# Substitutions in a nanobody directed at a DUF2262 protein

The target was a bacterial DUF2262 domain-containing protein.

Target sequence: MSNIIYNEHEEAYELPYKLWDGMTTVRFYTENEETIIKNLSDIAVKLARLDGGRNTLAAMLIDDGFYEGGNADALAKGMKLRNVYVDIDDEETVVCFETGTEDGYMEGFVHVELFGELFEITGWAD

Starting nanobody, numbered sequentially along the chain: EVQLQASGGGLVQAGGSLRLSCAASRSIDSFYSSGWYRQAPGKQRELVASITSGGSTYYPDSVKGRFAISRDNAENTVYLQMNSLKPEDTAVYYCNTALENGRRFWGQGTQVTVSS

The predicted pose of the binder on its target:
């Protein structure tokens, strides 16, 4: 975690992180870096669940009707992450992100929260 | 930082209607996504409606055809019209909205109770 930097334009701390076979900027909207460090092991567990949960999420999106292509493996391969951030409260770390496909198999991007071990769809965006 | 105030909940008979409001502390022209979310006691939270800046909407099957989300940019408010209400719609309803950078803000909940 030595690579945490503060982005003044976004008013957020940022950390490069490998997710879904690519480098992603994870943002933290916290008052200070100390809050991130205090929750570091929960953050790492949650980001590992996101990284390992790609196919589970794809199957869920098909079941919920966000993608009608019918093949979870194909959807998972085409899914991209964007706008990954971590919300830190006194009792819980929540990983928040958007996912979708750029080739048009999904219309737009869904907002997802990783709460504990479960993905929850929290919105839809263009 | 965005502040959201949800209101319009209450007690209603099955078959009735309610309109929920979500007032934003700043212009919703800058938001690219808004949504309504509910949680009943002992159940997981679920998204019930979403609307994009372009006006596209999403509804899960459990509410499709009964609920309608809309925006009023002049009043900085997102609405949820709930028709043909059923006892299983009883929950605390929350609104949220997202900025273009993907950061999503939540309002406080408003209780909806549908009696049989």
């Amino acid at each position: 975690m030595s690579n945490i930097i503060y982005n003044e334009h976004e008013e957020a701390y940022e950390l490069p992180y490998k997710l879904w076979d690519g480098m992603t900027t994870v943002r933290f909207y916290t008052e200070n870096e100390e809050t991130i460090i205090k929750n570091l092991s929960d953050i790492a567990v949650k980001l590992a669940r996101l990284d390992g949960g790609r196919n589970t999420l794809a199957a869920m999106l098909i079941d919920d009707g966000f993608y009608e292509g019918g093949n979870a493996d194909a959807l998972a391969k085409g899914m991209k992450l964007r706008n990954v951030y971590v919300d830190i409260d006194d009792e819980e770390t929540v990983v928040c992100f958007e996912t979708g496909t750029e080739d048009g198999y999904m219309e737009g991007f869904v907002h997802v929260e990783l709460f504990g071990e479960l993905f929850e769809i929290t919105g839809w965006a263009d | 930082e965005v502040q959201l105030q949800a209101s319009g909940g209450g007690l209603v008979q099955a078959g009735g209607s309610l309109r929920l409001s979500c007032a934003a502390s700043r212009s919703i022209d800058s938001f690219y996504s808004s949504g309504w979310y509910r949680q009943a006691p002992g159940k997981q939270r679920e998204l019930v409606a979403s609307i994009t800046s372009g006006g596209s909407t999403y509804y899960p099957d459990s509410v499709k055809g009964r609920f309608a989300i809309s925006r009023d940019n002049a009043e900085n408010t997102v609405y949820l019209q709930m028709n043909s209400l059923k006892p299983e719609d009883t929950a605390v309803y929350y609104c949220n909205t997202a900025l273009e950078n993907g950061r999503r803000f939540w309002g406080q909940g408003t209780q909806v109770t549908v009696s049989s």

All structures and changes in binding described here were computed, not measured.

## T57L

The CDR2 substitution T57L left predicted binding essentially unchanged, so the starting design remained the template. Threonine and leucine both only grazed target W124, which suggested that the position lay too far out for a larger hydrophobic group to help.

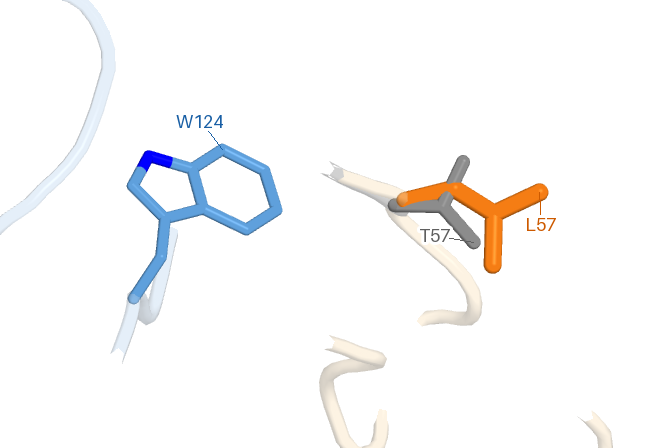
T57L near target W124, with the old side chain in gray, the new one in orange and target residues in blue. Throughout, dashed lines are the polar contacts of just the one model drawn; the description keeps to bonds found in a majority of the models.

## S33L+T52N

S33L+T52N produced a predicted gain and became the template. In CDR1, S33 had hydrogen-bonded to the backbone of target W124 and touched A125, whereas L33 rested against target H111. In CDR2, T52 had contacted target W124, A125 and D126, while N52 formed a hydrogen bond to the W124 backbone.

The nanobody also shifted, bringing framework Y37 to target E113 and framework Q44 to target F115. Leucine may have supplied packing while asparagine took over the backbone bond, but this round did not separate their contributions.

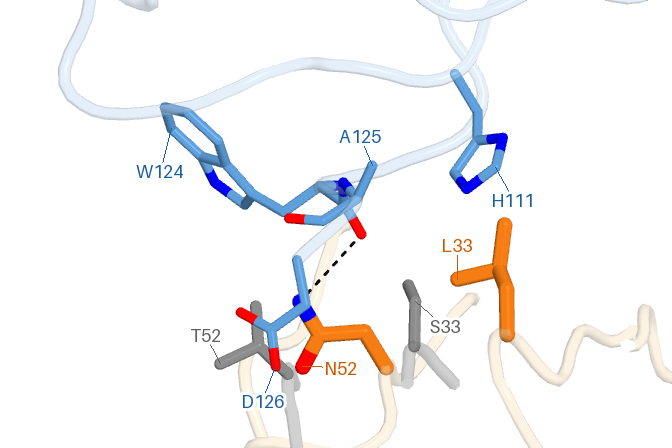
S33L+T52N with target H111, W124, A125 and D126.

## L33N

L33N was predicted to diminish binding and was not kept. Asparagine lay against target W124 and A125 instead of H111, and the shifted nanobody lost its Y37 contact with target E113 and its Q44 contact with target F115. New contacts elsewhere did not compensate. The nonpolar leucine therefore appeared to support the more favorable orientation.

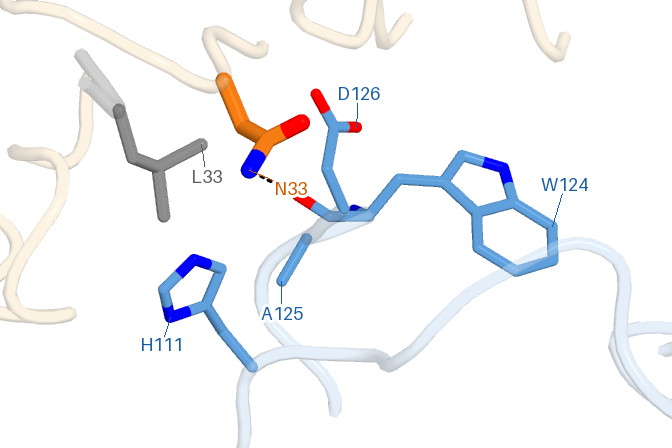
L33N among target H111, W124, A125 and D126.

## S53R

The CDR2 substitution S53R was expected to have little effect on affinity, and the template stood. Serine had hydrogen-bonded to target D126, while arginine found no stable partner despite its complementary charge. Binder R45 also lost a salt bridge to target E113. Neither interaction seemed essential.

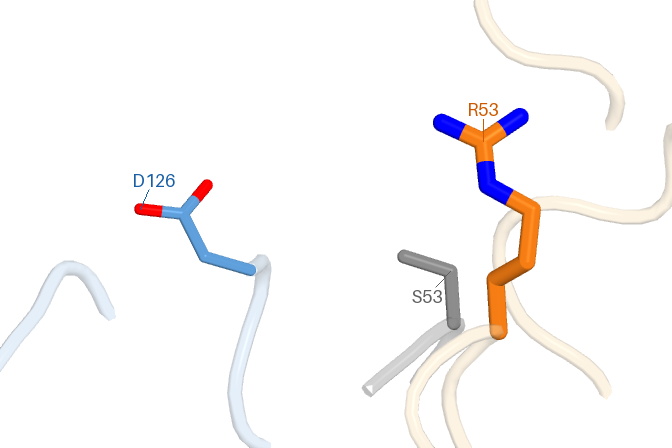
S53R beside target D126.

## Y58N

A large predicted loss followed Y58N in CDR2. Tyrosine had covered target F66, I121, T122 and G123, which asparagine scarcely reached. Binder S56 also lost contact with target W124, and binder R104 with target D87. This partly hydrophobic patch probably needed the broad surface of the ring, and Y58 was retained.

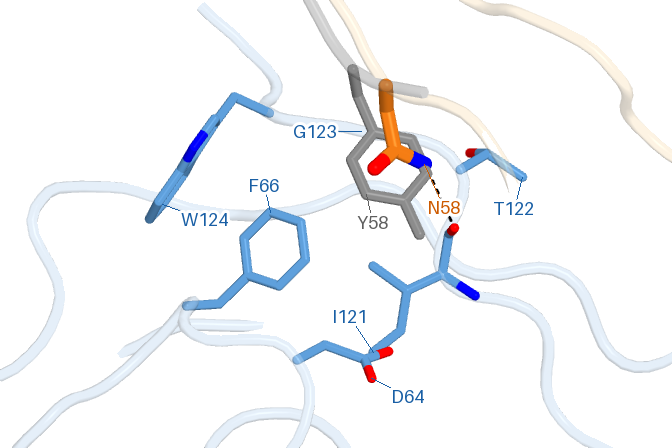
Y58N with the target patch around F66 and I121 to W124.

## S56V+R104K

S56V+R104K was neutral for predicted binding and was not carried forward. Valine packed against target W124, as serine had. In CDR3, R104 had formed salt bridges with target D87 and E113 and a hydrogen bond with target Y85. Lysine kept the E113 bridge and lay against Y85, suggesting that another long, positive side chain could serve here.

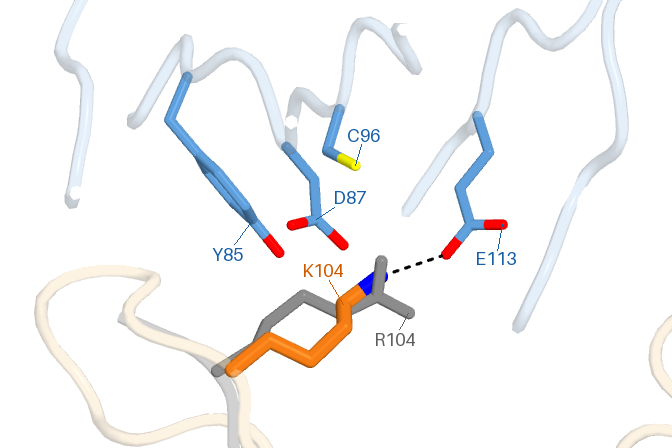
R104K with target Y85, D87, C96 and E113.

## E100D+R104Q

E100D+R104Q was expected to reduce affinity sharply and was discarded. In the template, the E100 backbone had hydrogen-bonded to target N83, and R104 had paired with target D87 and E113. The variant could not be placed reliably, so its contacts were unknown. Removal of the positive charge was a plausible cause, although E100D may have contributed.

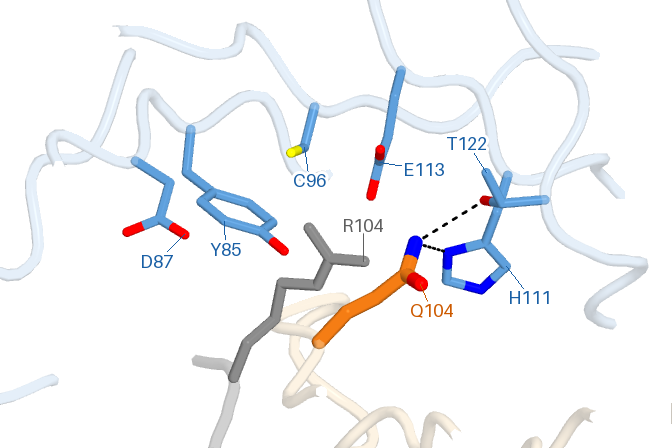
R104Q near target Y85, D87, H111 and E113.

## N52R

N52R brought a large predicted loss, leaving the template in place. Asparagine had hydrogen-bonded to the backbone of target W124, and no dependable binding mode emerged with arginine. The longer side chain may not have fitted so close to the target's main chain.

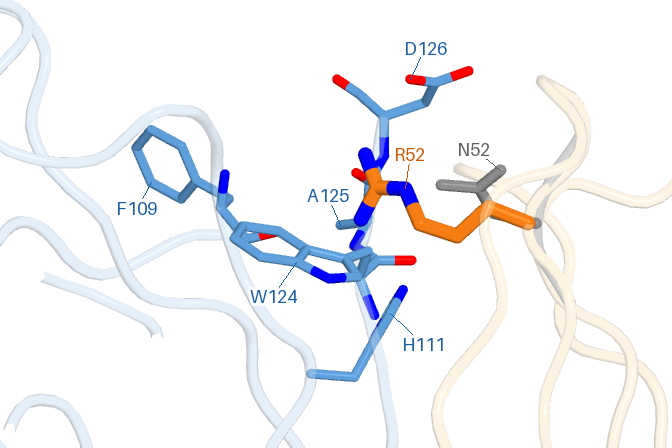
N52R overlaid on the template's pose, with target F109, H111 and W124 to D126.

## R103A

Predicted binding held steady with R103A in CDR3, which was not adopted. Alanine preserved packing against target Y29 but gave up arginine's salt bridge to target E11, and the backbone bond from binder G102 to target Y85 also disappeared. The charge at position 103 appeared dispensable.

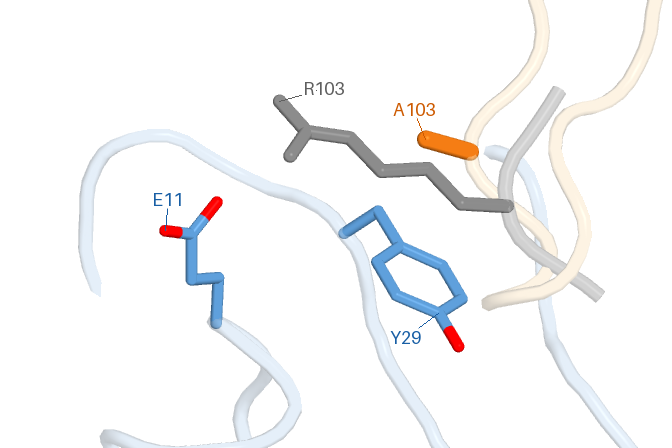
R103A with target E11 and Y29.

## L33N+S53Y

L33N+S53Y was expected to reduce affinity and was set aside. N33 again left target H111 for W124 and A125, this time bonding to the A125 backbone. Y53 only brushed target D126, to which serine had hydrogen-bonded. The nanobody shifted, with Y37 leaving target E113 and Q44 leaving target F115. The resemblance to L33N alone suggested that position 33 could account for the loss.

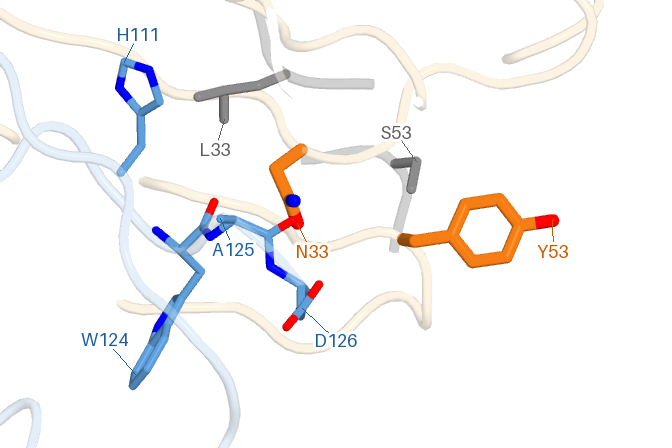
L33N+S53Y with target H111, W124, A125 and D126.

## R104E

The charge reversal R104E was predicted to diminish binding greatly, and arginine stayed. No reliable complex was obtained. In arginine's place, glutamate would have faced the carboxylates of target D87 and E113, probably replacing attraction with repulsion.

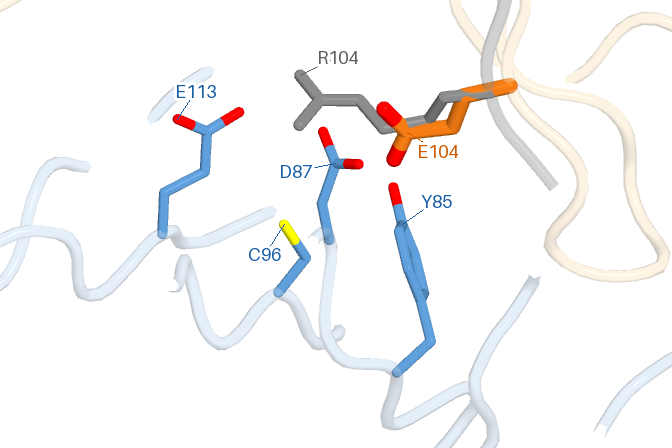
R104E overlaid on the template's pose, with target Y85, D87, C96 and E113.

## Y58L+G102V

This round combined Y58L with G102V and gave a large predicted loss, so neither was kept. Y58 had covered the target's F66 patch, and the backbone of G102 in CDR3 had bonded to target Y85. The variant's placement was too uncertain to assign new contacts. Losing the aromatic ring was a possible cause, consistent with Y58N, but valine could also have restricted the loop.

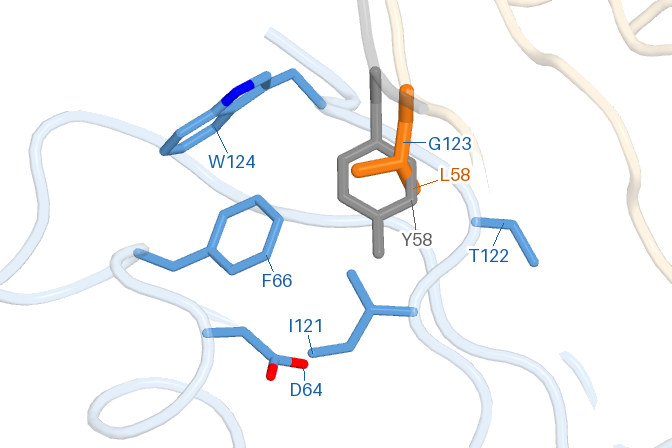
Y58L with target D64, F66 and I121 to W124.

## Y32A+G102N

Y32A+G102N made no appreciable difference to predicted affinity, and the template was unchanged. In CDR1, Y32 had packed against target E98, whereas alanine only skimmed target D126. N102 kept the backbone bond to target Y85, packed against that residue and added a hydrogen bond to E98. The substitutions may have offset each other, or each may have mattered little.

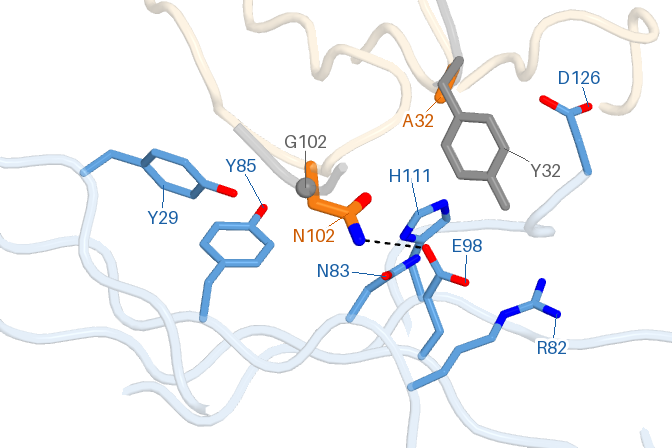
Y32A+G102N near target N83, Y85, E98, H111 and D126.

## R104L

R104L was expected to reduce affinity substantially and was rejected. Leucine touched target H111 and bonded to target Y85 through its backbone, but could not form the salt bridges to target D87 and E113. Binder L33 gained contacts, while framework Y37 and Q44 lost theirs with target E113 and F115. Hydrophobic packing apparently could not replace the positive charge.

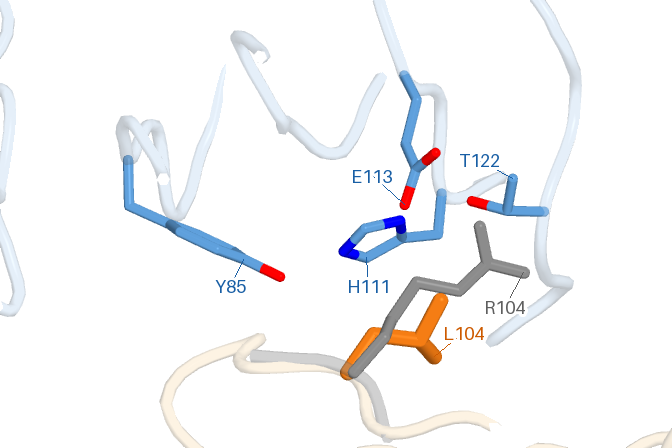
R104L with the template laid onto the variant's pose, showing target Y85, H111, E113 and T122.

## G102H

G102H was predicted to boost binding, and the variant became the template. Glycine had offered only a backbone hydrogen bond to target Y85. Histidine packed against target N83 and Y85 and hydrogen-bonded to N83. Its flat, polar ring probably suited a surface presenting both an amide and an aromatic side chain.

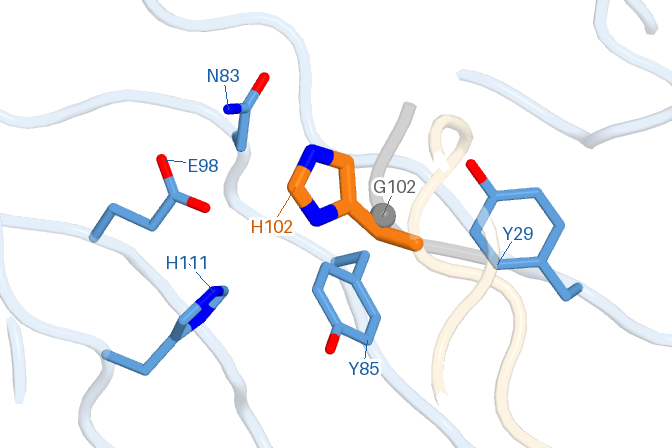
G102H with target Y29, N83, Y85, E98 and H111.

## Y32Q+H102V

Y32Q+H102V led to a large predicted loss and was dropped. In the new template, Y32 had hydrogen-bonded to target E98 and packed against E98 and H111, but glutamine made only marginal contact with target D126. V102 still engaged target Y85 but lacked histidine's contacts with N83. Added bonds from binder N52 and S53 to D126 did not make up the difference, and either substitution could have been responsible.

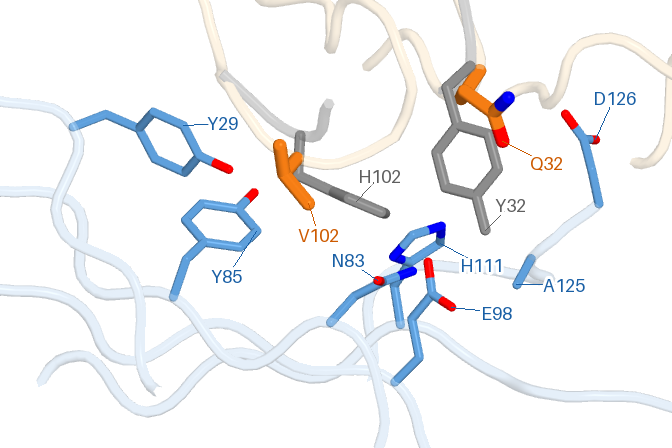
Y32Q+H102V near target N83, Y85, E98, H111 and D126.

## S50Y

S50Y in CDR2 was predicted to diminish binding severely, and the template was retained. Serine had hydrogen-bonded to the backbone of target T122, while the tyrosine variant yielded no trustworthy arrangement of the two proteins. The bulky ring may have prevented close approach to that strand.

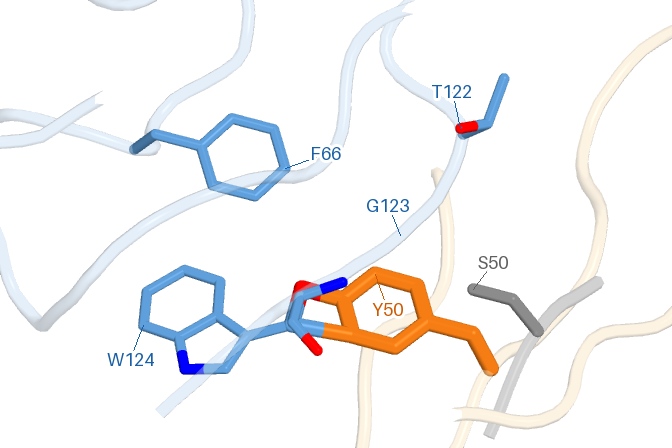
S50Y with target F66, T122, G123 and W124.

## Final design: S33L+T52N+G102H

The best design carried S33L+T52N+G102H. It showed a large predicted gain over the starting nanobody, and its interface was modelled with confidence.

Final sequence: EVQLQASGGGLVQAGGSLRLSCAASRSIDSFYLSGWYRQAPGKQRELVASINSGGSTYYPDSVKGRFAISRDNAENTVYLQMNSLKPEDTAVYYCNTALENHRRFWGQGTQVTVSS

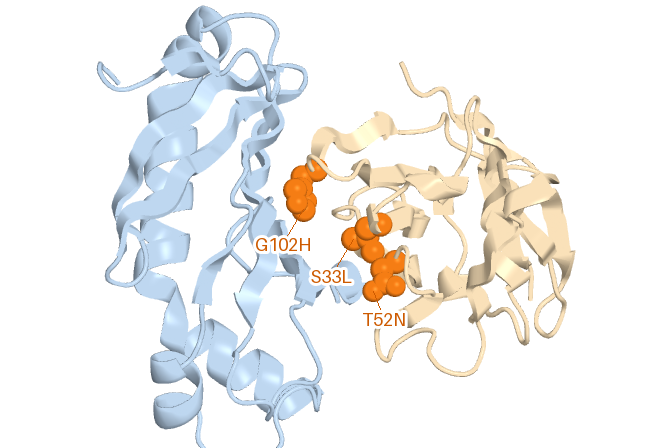
The final complex, with the target in pale blue, the binder in pale orange and the side chains changed by S33L+T52N+G102H as orange spheres.

## What the predictions favored

The predictions favored a positive side chain at binder position 104, facing target D87 and E113, and a broad aromatic ring at 58, over target F66 and I121 to G123. They also favored leucine at 33 against target H111 and histidine at 102 against target N83 and Y85. Compact polar residues at 50 and 52 bonded to the target backbone at T122 and W124. Binder Y32, Y37 and Q44 added contacts with target E98, E113 and F115, respectively, although none was varied alone.

The substitutions to avoid were acidic or hydrophobic replacements at 104, asparagine at 33 or 58, and bulky side chains at 50 or 52. Positions 53, 56, 57 and 103 each tolerated a substitution, but none offered a predicted gain.